The target was a plasmid stabilization system protein from Frankiaceae, or possibly one domain of it, with the sequence MARYTIRWVTYAEQQRDTLPSESRHDLEALLNRLINDPRRQGTYDKRTELWRTVFGYGLLTYSIEDRWVTITVLRATWIG

The starting binder was a nanobody of 118 residues: QVQLVEYGGGSVQAGGYLRLSCVASGSVSSIDIAGWYRQAPGKERELVASILSSGRSRYADSVKGRFTISRDNAKNTVYLQMNSLKPEDTAVYYCAAIIAGLSPEAYWGQGTQVTVSS

Structure prediction before any mutation:
Amino acid sequence: MARYTIRWVTYAEQQRDTLPSESRHDLEALLNRLINDPRRQGTYDKRTELWRTVFGYGLLTYSIEDRWVTITVLRATWIG
Amino acid sequence: QVQLVEYGGGSVQAGGYLRLSCVASGSVSSIDIAGWYRQAPGKERELVASILSSGRSRYADSVKGRFTISRDNAKNTVYLQMNSLKPEDTAVYYCAAIIAGLSPEAYWGQGTQVTVSS
Repeated sequence: MARYTIRWVTYAEQQRDTLPSESRHDLEALLNRLINDPRRQGTYDKRTELWRTVFGYGLLTYSIEDRWVTITVLRATWIG
Repeated sequence: QVQLVEYGGGSVQAGGYLRLSCVASGSVSSIDIAGWYRQAPGKERELVASILSSGRSRYADSVKGRFTISRDNAKNTVYLQMNSLKPEDTAVYYCAAIIAGLSPEAYWGQGTQVTVSS
């Protein structure tokens, strides 16, 4: 049973949908790890109150909401 | 707040070499991911090379074996060594970076012109 559900804000969905296929495979691998233990996969930034982690040549920015067992992805920035 | 500035562009003959630098200035803690893009007239912008903080890099097929991306973390600088230049390498070259602890958006430089004459 998956521990967390991934929710994508519209902006992040648009970023995800423009990723090249190699980067998308890296993202899928990261997402599989996130649903099991999102705090272990990234670093918390107190200024933004958001988590961030790298997937290949991209950066994922997300929040964790334990009340709804949900990870919300706010950014999927790619430069690779 | 944060600026990326490209240096080292110019004109060279085919078979020549150039070294581009991308200097990150401002409130920069570290560069997570950096890369070089290029855009030739009438073409779409394309990835040339990218590099992780670990030093792991990758290249477009068209430049493999000729271009080398590297970084100097102490100087917040990313380099592109371009050897065996060809006329088809002529383009505006842009630096891009994702910088740790700052906005999750990528930062882009203004670009530097590289012209390779046959």

Residues were numbered sequentially along each chain, without an antibody numbering scheme. All structures and outcomes described here were computed, and none was verified by experiment.

The starting site combined a largely nonpolar patch with charged neighbours. Binder Ile33 in CDR1 and Ile98 in CDR3 together covered target Val54, Tyr57, Gly58, Leu59, Thr77 and Ile79. CDR2 gathered around target Tyr57, while framework residues Tyr37 and Leu47 met the target's C-terminus. Binder Asp32, Arg58 and Glu105 formed salt bridges with target Arg52, Glu22 and Arg75, respectively. Each step mutated the best design so far, the incumbent, and was judged against it.

The first step put valine in place of Ile99, a CDR3 residue with no lasting target contact. The mutation was predicted to be harmless but brought no gain, so it was not kept. Valine made no steady contact either, which probably explained the indifference.

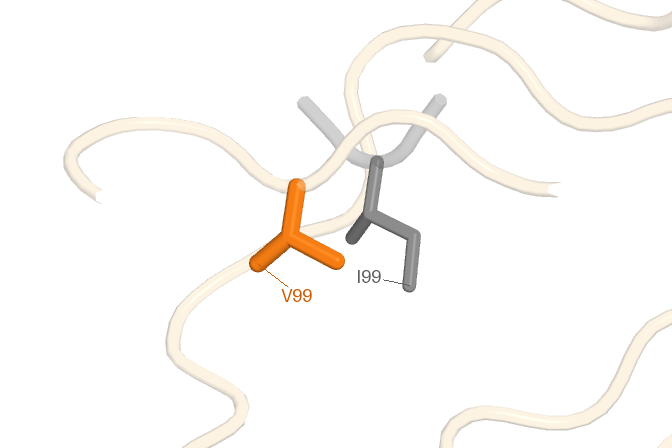
Valine in place of Ile99, with no target residue near enough to draw; close-ups show old side chains in gray, new ones in orange and target residues in blue. The close-ups each come from a single predicted structure, whose polar contacts are dashed; the text follows the consensus of the predictions, so the two can differ.

Next came aspartate in place of Glu105 in CDR3, which hydrogen-bonded to target Tyr11 and paired with Arg75. Predicted affinity was higher, and this design became the incumbent. Aspartate kept the salt bridge but lost the hydrogen bond. The contacts did not explain the gain, although a shorter side chain may have had less freedom to lose on binding.

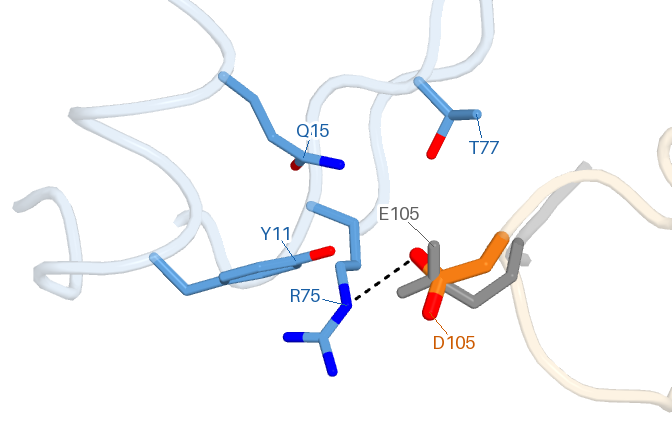
Aspartate in place of Glu105, with target Tyr11, Gln15, Arg75 and Thr77.

The third step combined asparagine in place of Ile33, threonine in place of Ala34 and asparagine in place of Pro104. Ile33 lay against target Val54, Tyr57, Gly58 and Ile79, and its CDR1 neighbour Ala34 grazed Ile79. In CDR3, Pro104 touched target Thr61 and Arg75 and made a backbone hydrogen bond to Thr77. The predicted effect was strongly negative, and the set was discarded. No reliable complex emerged. Polar groups may have suited the nonpolar patch poorly, but no single mutation could be blamed.

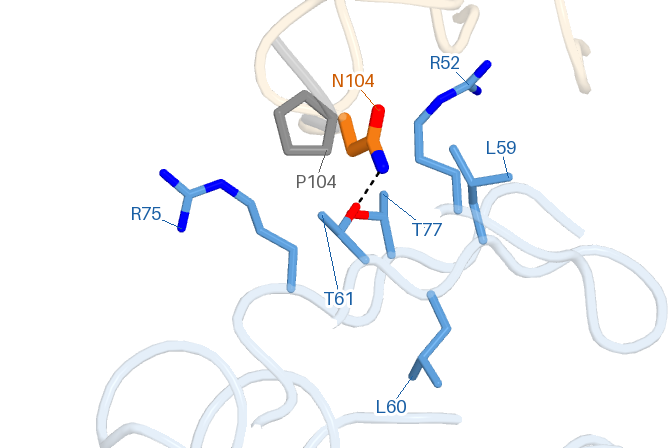
Asparagine in place of Pro104, with target residues including Thr61, Arg75 and Thr77.

Another set introduced lysine in place of Ser50, glycine in place of Ser57 and valine in place of Ala100. Both CDR2 serines met target Tyr57, the first by packing and the second through a backbone hydrogen bond, while Ala100 in CDR3 brushed target Asp45 and Arg52. Together the mutations were expected to reduce affinity and were dropped. The binder's placement became uncertain, perhaps through crowding by lysine or a loosening of CDR2 by glycine.

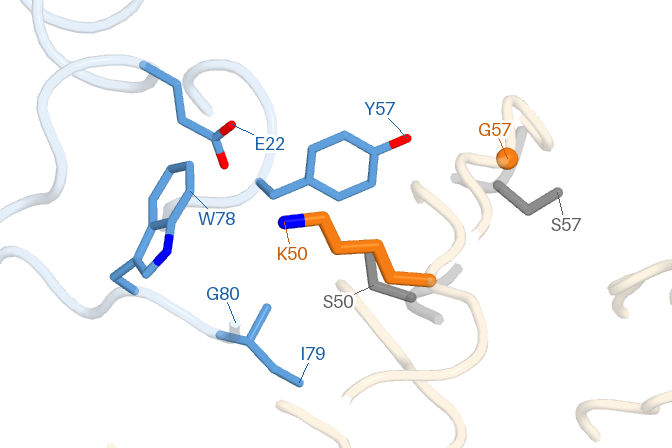
Lysine in place of Ser50 and glycine in place of Ser57, with target Glu22, Tyr57 and Trp78 to Gly80.

Leucine in place of Pro104 was then tried alone, replacing the ring that rested on target Thr61 and Arg75. Predicted affinity was essentially unchanged, and proline stayed. Leucine packed against target Leu50 and Arg75 without the hydrogen bond to Thr77, and binder Asp32 gained contact with target Leu59. Gains and losses apparently cancelled.

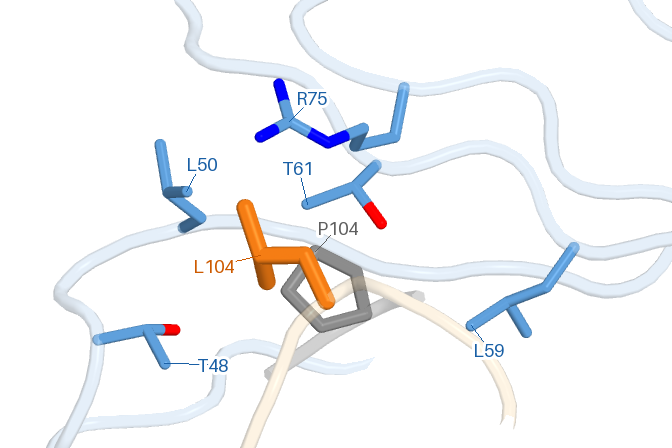
Leucine in place of Pro104, with target residues including Leu50, Thr61 and Arg75.

The sixth step placed lysine in place of Arg58, the CDR2 residue that paired with target Glu22 and leaned on Tyr57. The predicted effect was neutral, and the incumbent stood. Lysine preserved both interactions and also reached target Gly80, suggesting that either long, positive side chain could serve.

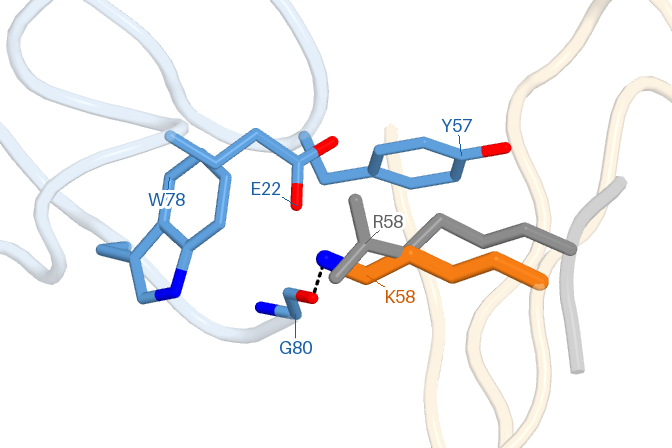
Lysine in place of Arg58, with target Glu22, Tyr57, Trp78 and Gly80.

The seventh step brought together valine in place of Ile33, leucine in place of Pro104 and phenylalanine in place of Ala106. Ile33 covered the patch around target Tyr57, Pro104 sat by Thr61, Arg75 and Thr77, and Ala106 in CDR3 touched only Ile79. Predicted affinity was much higher, and all three mutations were carried forward.

The binder shifted on the target. Val33 retained target Tyr57 and Ile79, while Phe106 spread across Thr77, Trp78 and Ile79. Leu104 now packed against target Arg52, Thr53, Val54 and Leu59, with a backbone hydrogen bond to Arg52. Binder Tyr37 moved its hydrogen bond from the backbone of target Ile79 to that of Gly80, Arg56 paired with target Glu22, and Ile98 reached target Gly58. Binder Asp32 lost its salt bridge and Ser57 its hydrogen bond. Fuller hydrophobic coverage of the target's strands plausibly outweighed those losses. Because Leu104 alone had been neutral, the gain seemed to require at least one of its companions.

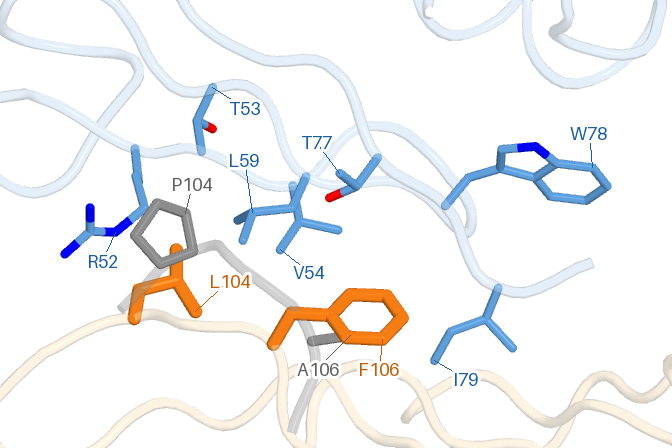
Leucine in place of Pro104 and phenylalanine in place of Ala106, with the old binder laid onto the new pose beside target Arg52 to Val54, Leu59 and Thr77 to Ile79.

Lysine in place of Ala100 followed, at a position that now had no steady target contact. It was predicted to be very harmful and was rejected. Lysine only grazed target Thr43, and binder Ser103 settled against target Asp45. These small changes did not account for so large a loss.

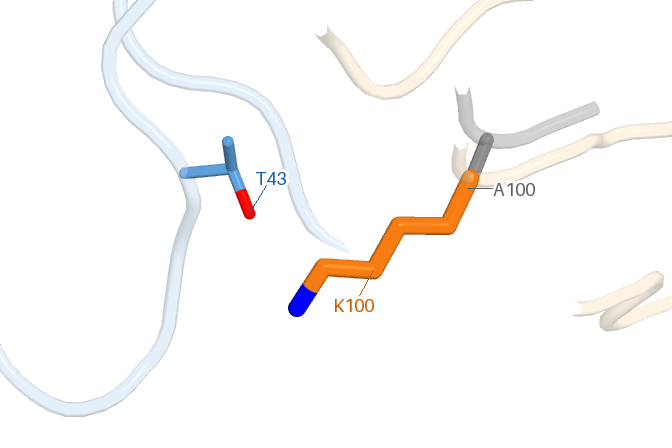
Lysine in place of Ala100, with target Thr43.

The ninth step put isoleucine in place of Ser103, a CDR3 residue in glancing contact with target Asp45 and Arg47. This mutation was expected to enhance affinity and joined the incumbent. Isoleucine packed against Asp45, so its bulk probably covered surface that serine had left open, even beside a charged residue.

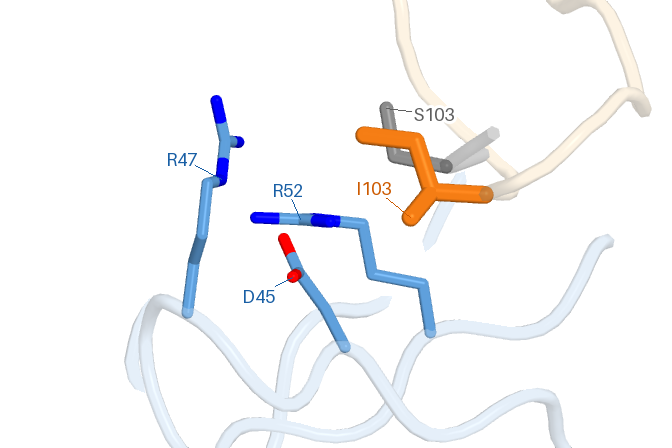
Isoleucine in place of Ser103, with target Asp45, Arg47 and Arg52.

Leucine in place of Arg58 came next. In the shifted pose, this arginine packed on target Tyr57 but no longer paired with Glu22. Predicted affinity was far lower, and arginine was retained. Leucine still touched Tyr57, and binder Tyr37 gained contact with target Ile79, so lost packing was no obvious explanation. Positive charge near Glu22 may have mattered even without a salt bridge.

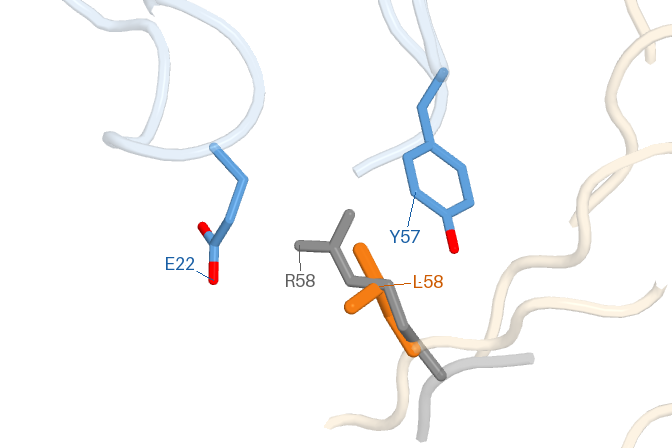
Leucine in place of Arg58, with target Glu22 and Tyr57.

The eleventh step tested threonine in place of Ile98, which rested on target Gly58 and Leu59. A strongly negative effect was predicted, and the incumbent remained. The variant had no dependable docked position. Threonine, also branched but smaller and polar, probably filled this hydrophobic contact poorly.

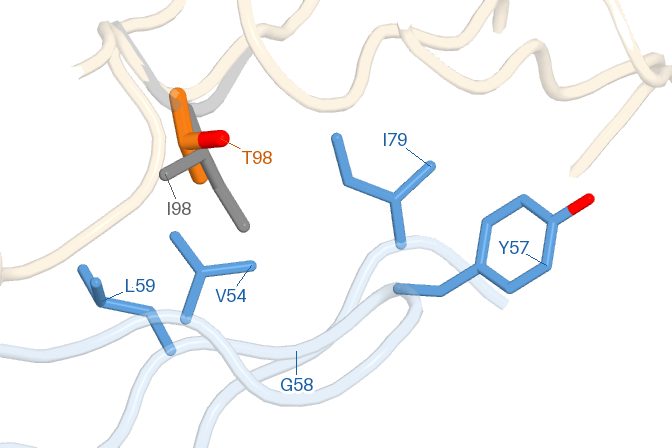
Threonine in place of Ile98, laid onto the incumbent's pose near target Gly58 and Leu59.

CDR3 then received serine in place of Ile103, aspartate in place of Leu104 and valine in place of Phe106. The original residues covered, in order, target Asp45, the surface formed by Arg52 to Val54 and Leu59, and Thr77 with Ile79. The combination was expected to reduce affinity sharply and was abandoned. No convincing complex was obtained. Stripping hydrophobic bulk while introducing a charge near target Val54 and Leu59 was a likely cause, though the individual effects were not separable.

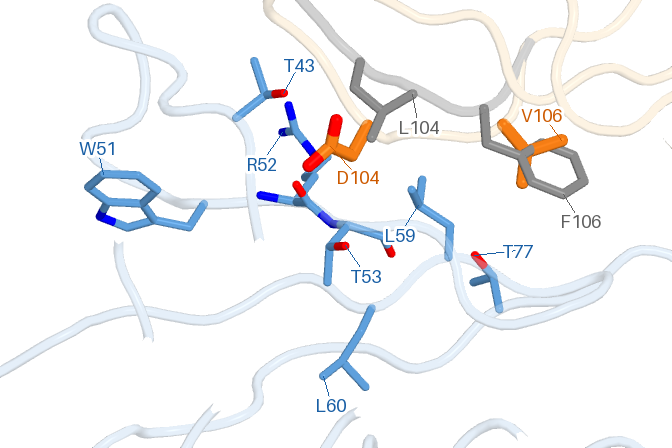
Aspartate in place of Leu104 and valine in place of Phe106, laid onto the incumbent's pose near target Arg52, Thr53, Leu59 and Thr77.

The thirteenth step restored isoleucine in place of Val33, which touched target Tyr57 and Ile79. Predicted affinity fell steeply, so valine stayed. Isoleucine added contact with target Val54 and binder Tyr37 met target Ile79, but Leu104 lost its backbone hydrogen bond to target Arg52. The extra carbon may have kept CDR3 from seating properly in the shifted pose.

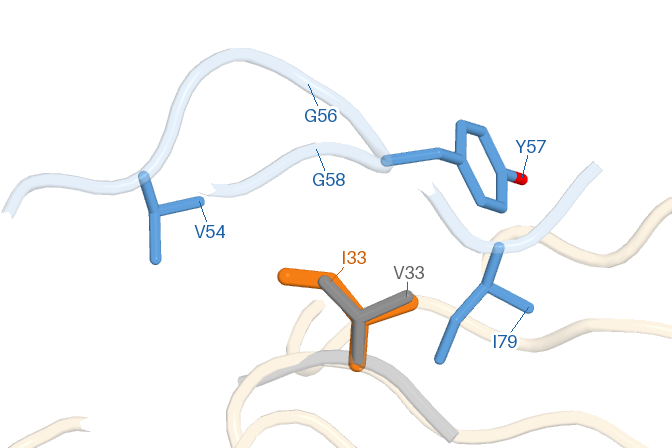
Isoleucine in place of Val33, with target residues including Val54, Tyr57 and Ile79.

Phenylalanine in place of Arg58 set an aromatic ring where arginine had leaned on target Tyr57. The mutation was predicted to be highly harmful and was not adopted. The binder could not be placed with confidence. Together with the lysine and leucine variants, this suggested a preference for a flexible, positive side chain over a hydrophobic one.

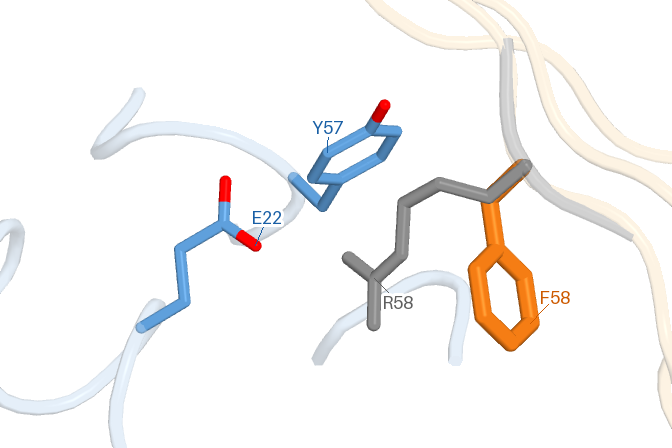
Phenylalanine in place of Arg58, laid onto the incumbent's pose with target Glu22 and Tyr57.

The fifteenth step used valine in place of Ile98, shortening the side chain that met target Gly58 and Leu59. Predicted affinity was lower, and isoleucine was kept. Valine held Leu59 but not Gly58, and although binder Tyr37 gained target Ile79, the hydrogen bond from Leu104 to target Arg52 disappeared. Since threonine had cost more, both size and nonpolar character appeared to count.

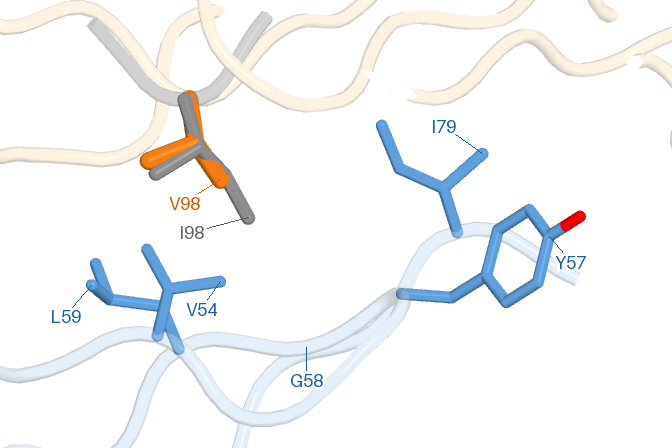
Valine in place of Ile98, with target residues including Gly58 and Leu59.

Lysine in place of Arg56 altered the CDR2 residue that formed a salt bridge with target Glu22. The predicted effect was negligible, leaving the incumbent unchanged. Lysine lost the bridge and merely brushed target Tyr57, implying that this particular pairing contributed little as long as the charge remained.

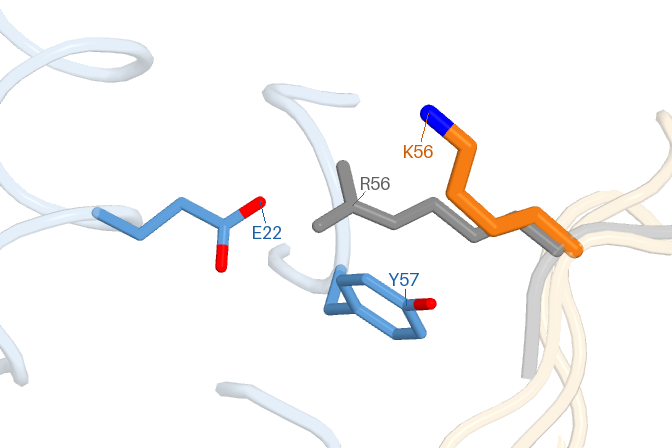
Lysine in place of Arg56, with target Glu22 and Tyr57.

The best design overall was the one established in the ninth step, carrying Val33, Ile103, Leu104, Asp105 and Phe106. Its interface was modelled with confidence, and its predicted affinity was far above that of the start. Its sequence was QVQLVEYGGGSVQAGGYLRLSCVASGSVSSIDVAGWYRQAPGKERELVASILSSGRSRYADSVKGRFTISRDNAKNTVYLQMNSLKPEDTAVYYCAAIIAGLILDFYWGQGTQVTVSS

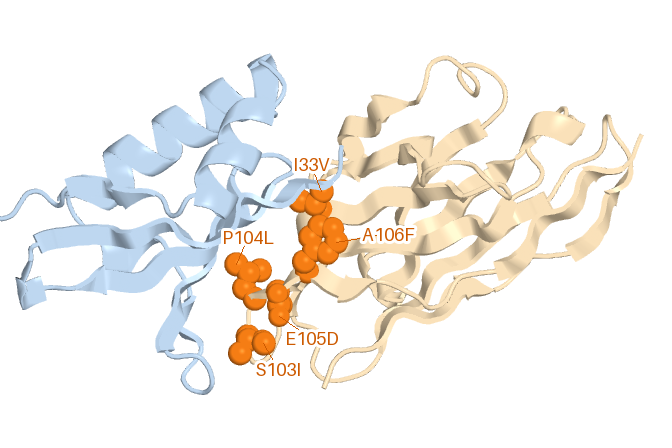
The final complex, with the target in pale blue, the binder in pale orange and side chains differing from the start as orange spheres.

For this target, the predictions favored closely fitted hydrophobic side chains over the strands. These were isoleucine at binder position 98 against target Gly58 and Leu59, leucine at 104 against Arg52 to Val54 and Leu59, and phenylalanine at 106 against Thr77 and Ile79, with the last two supported as part of a combination. The compact valine at 33 suited target Tyr57 and Ile79, and isoleucine at 103 covered Asp45. Among charged residues, the models favored aspartate at 105, which ended up paired with target Arg52, and a positive side chain at 58 beside target Tyr57, while position 56 accepted arginine or lysine. Binder Ser50 and Leu52 flanked target Tyr57, and Tyr37 and Leu47 held Gly80, though none was tested alone. The predictions weighed against smaller or polar residues at 98, extra bulk at 33 in the shifted pose, hydrophobic replacements at 58, lysine at 100, and the joint removal of hydrophobic bulk from 103, 104 and 106.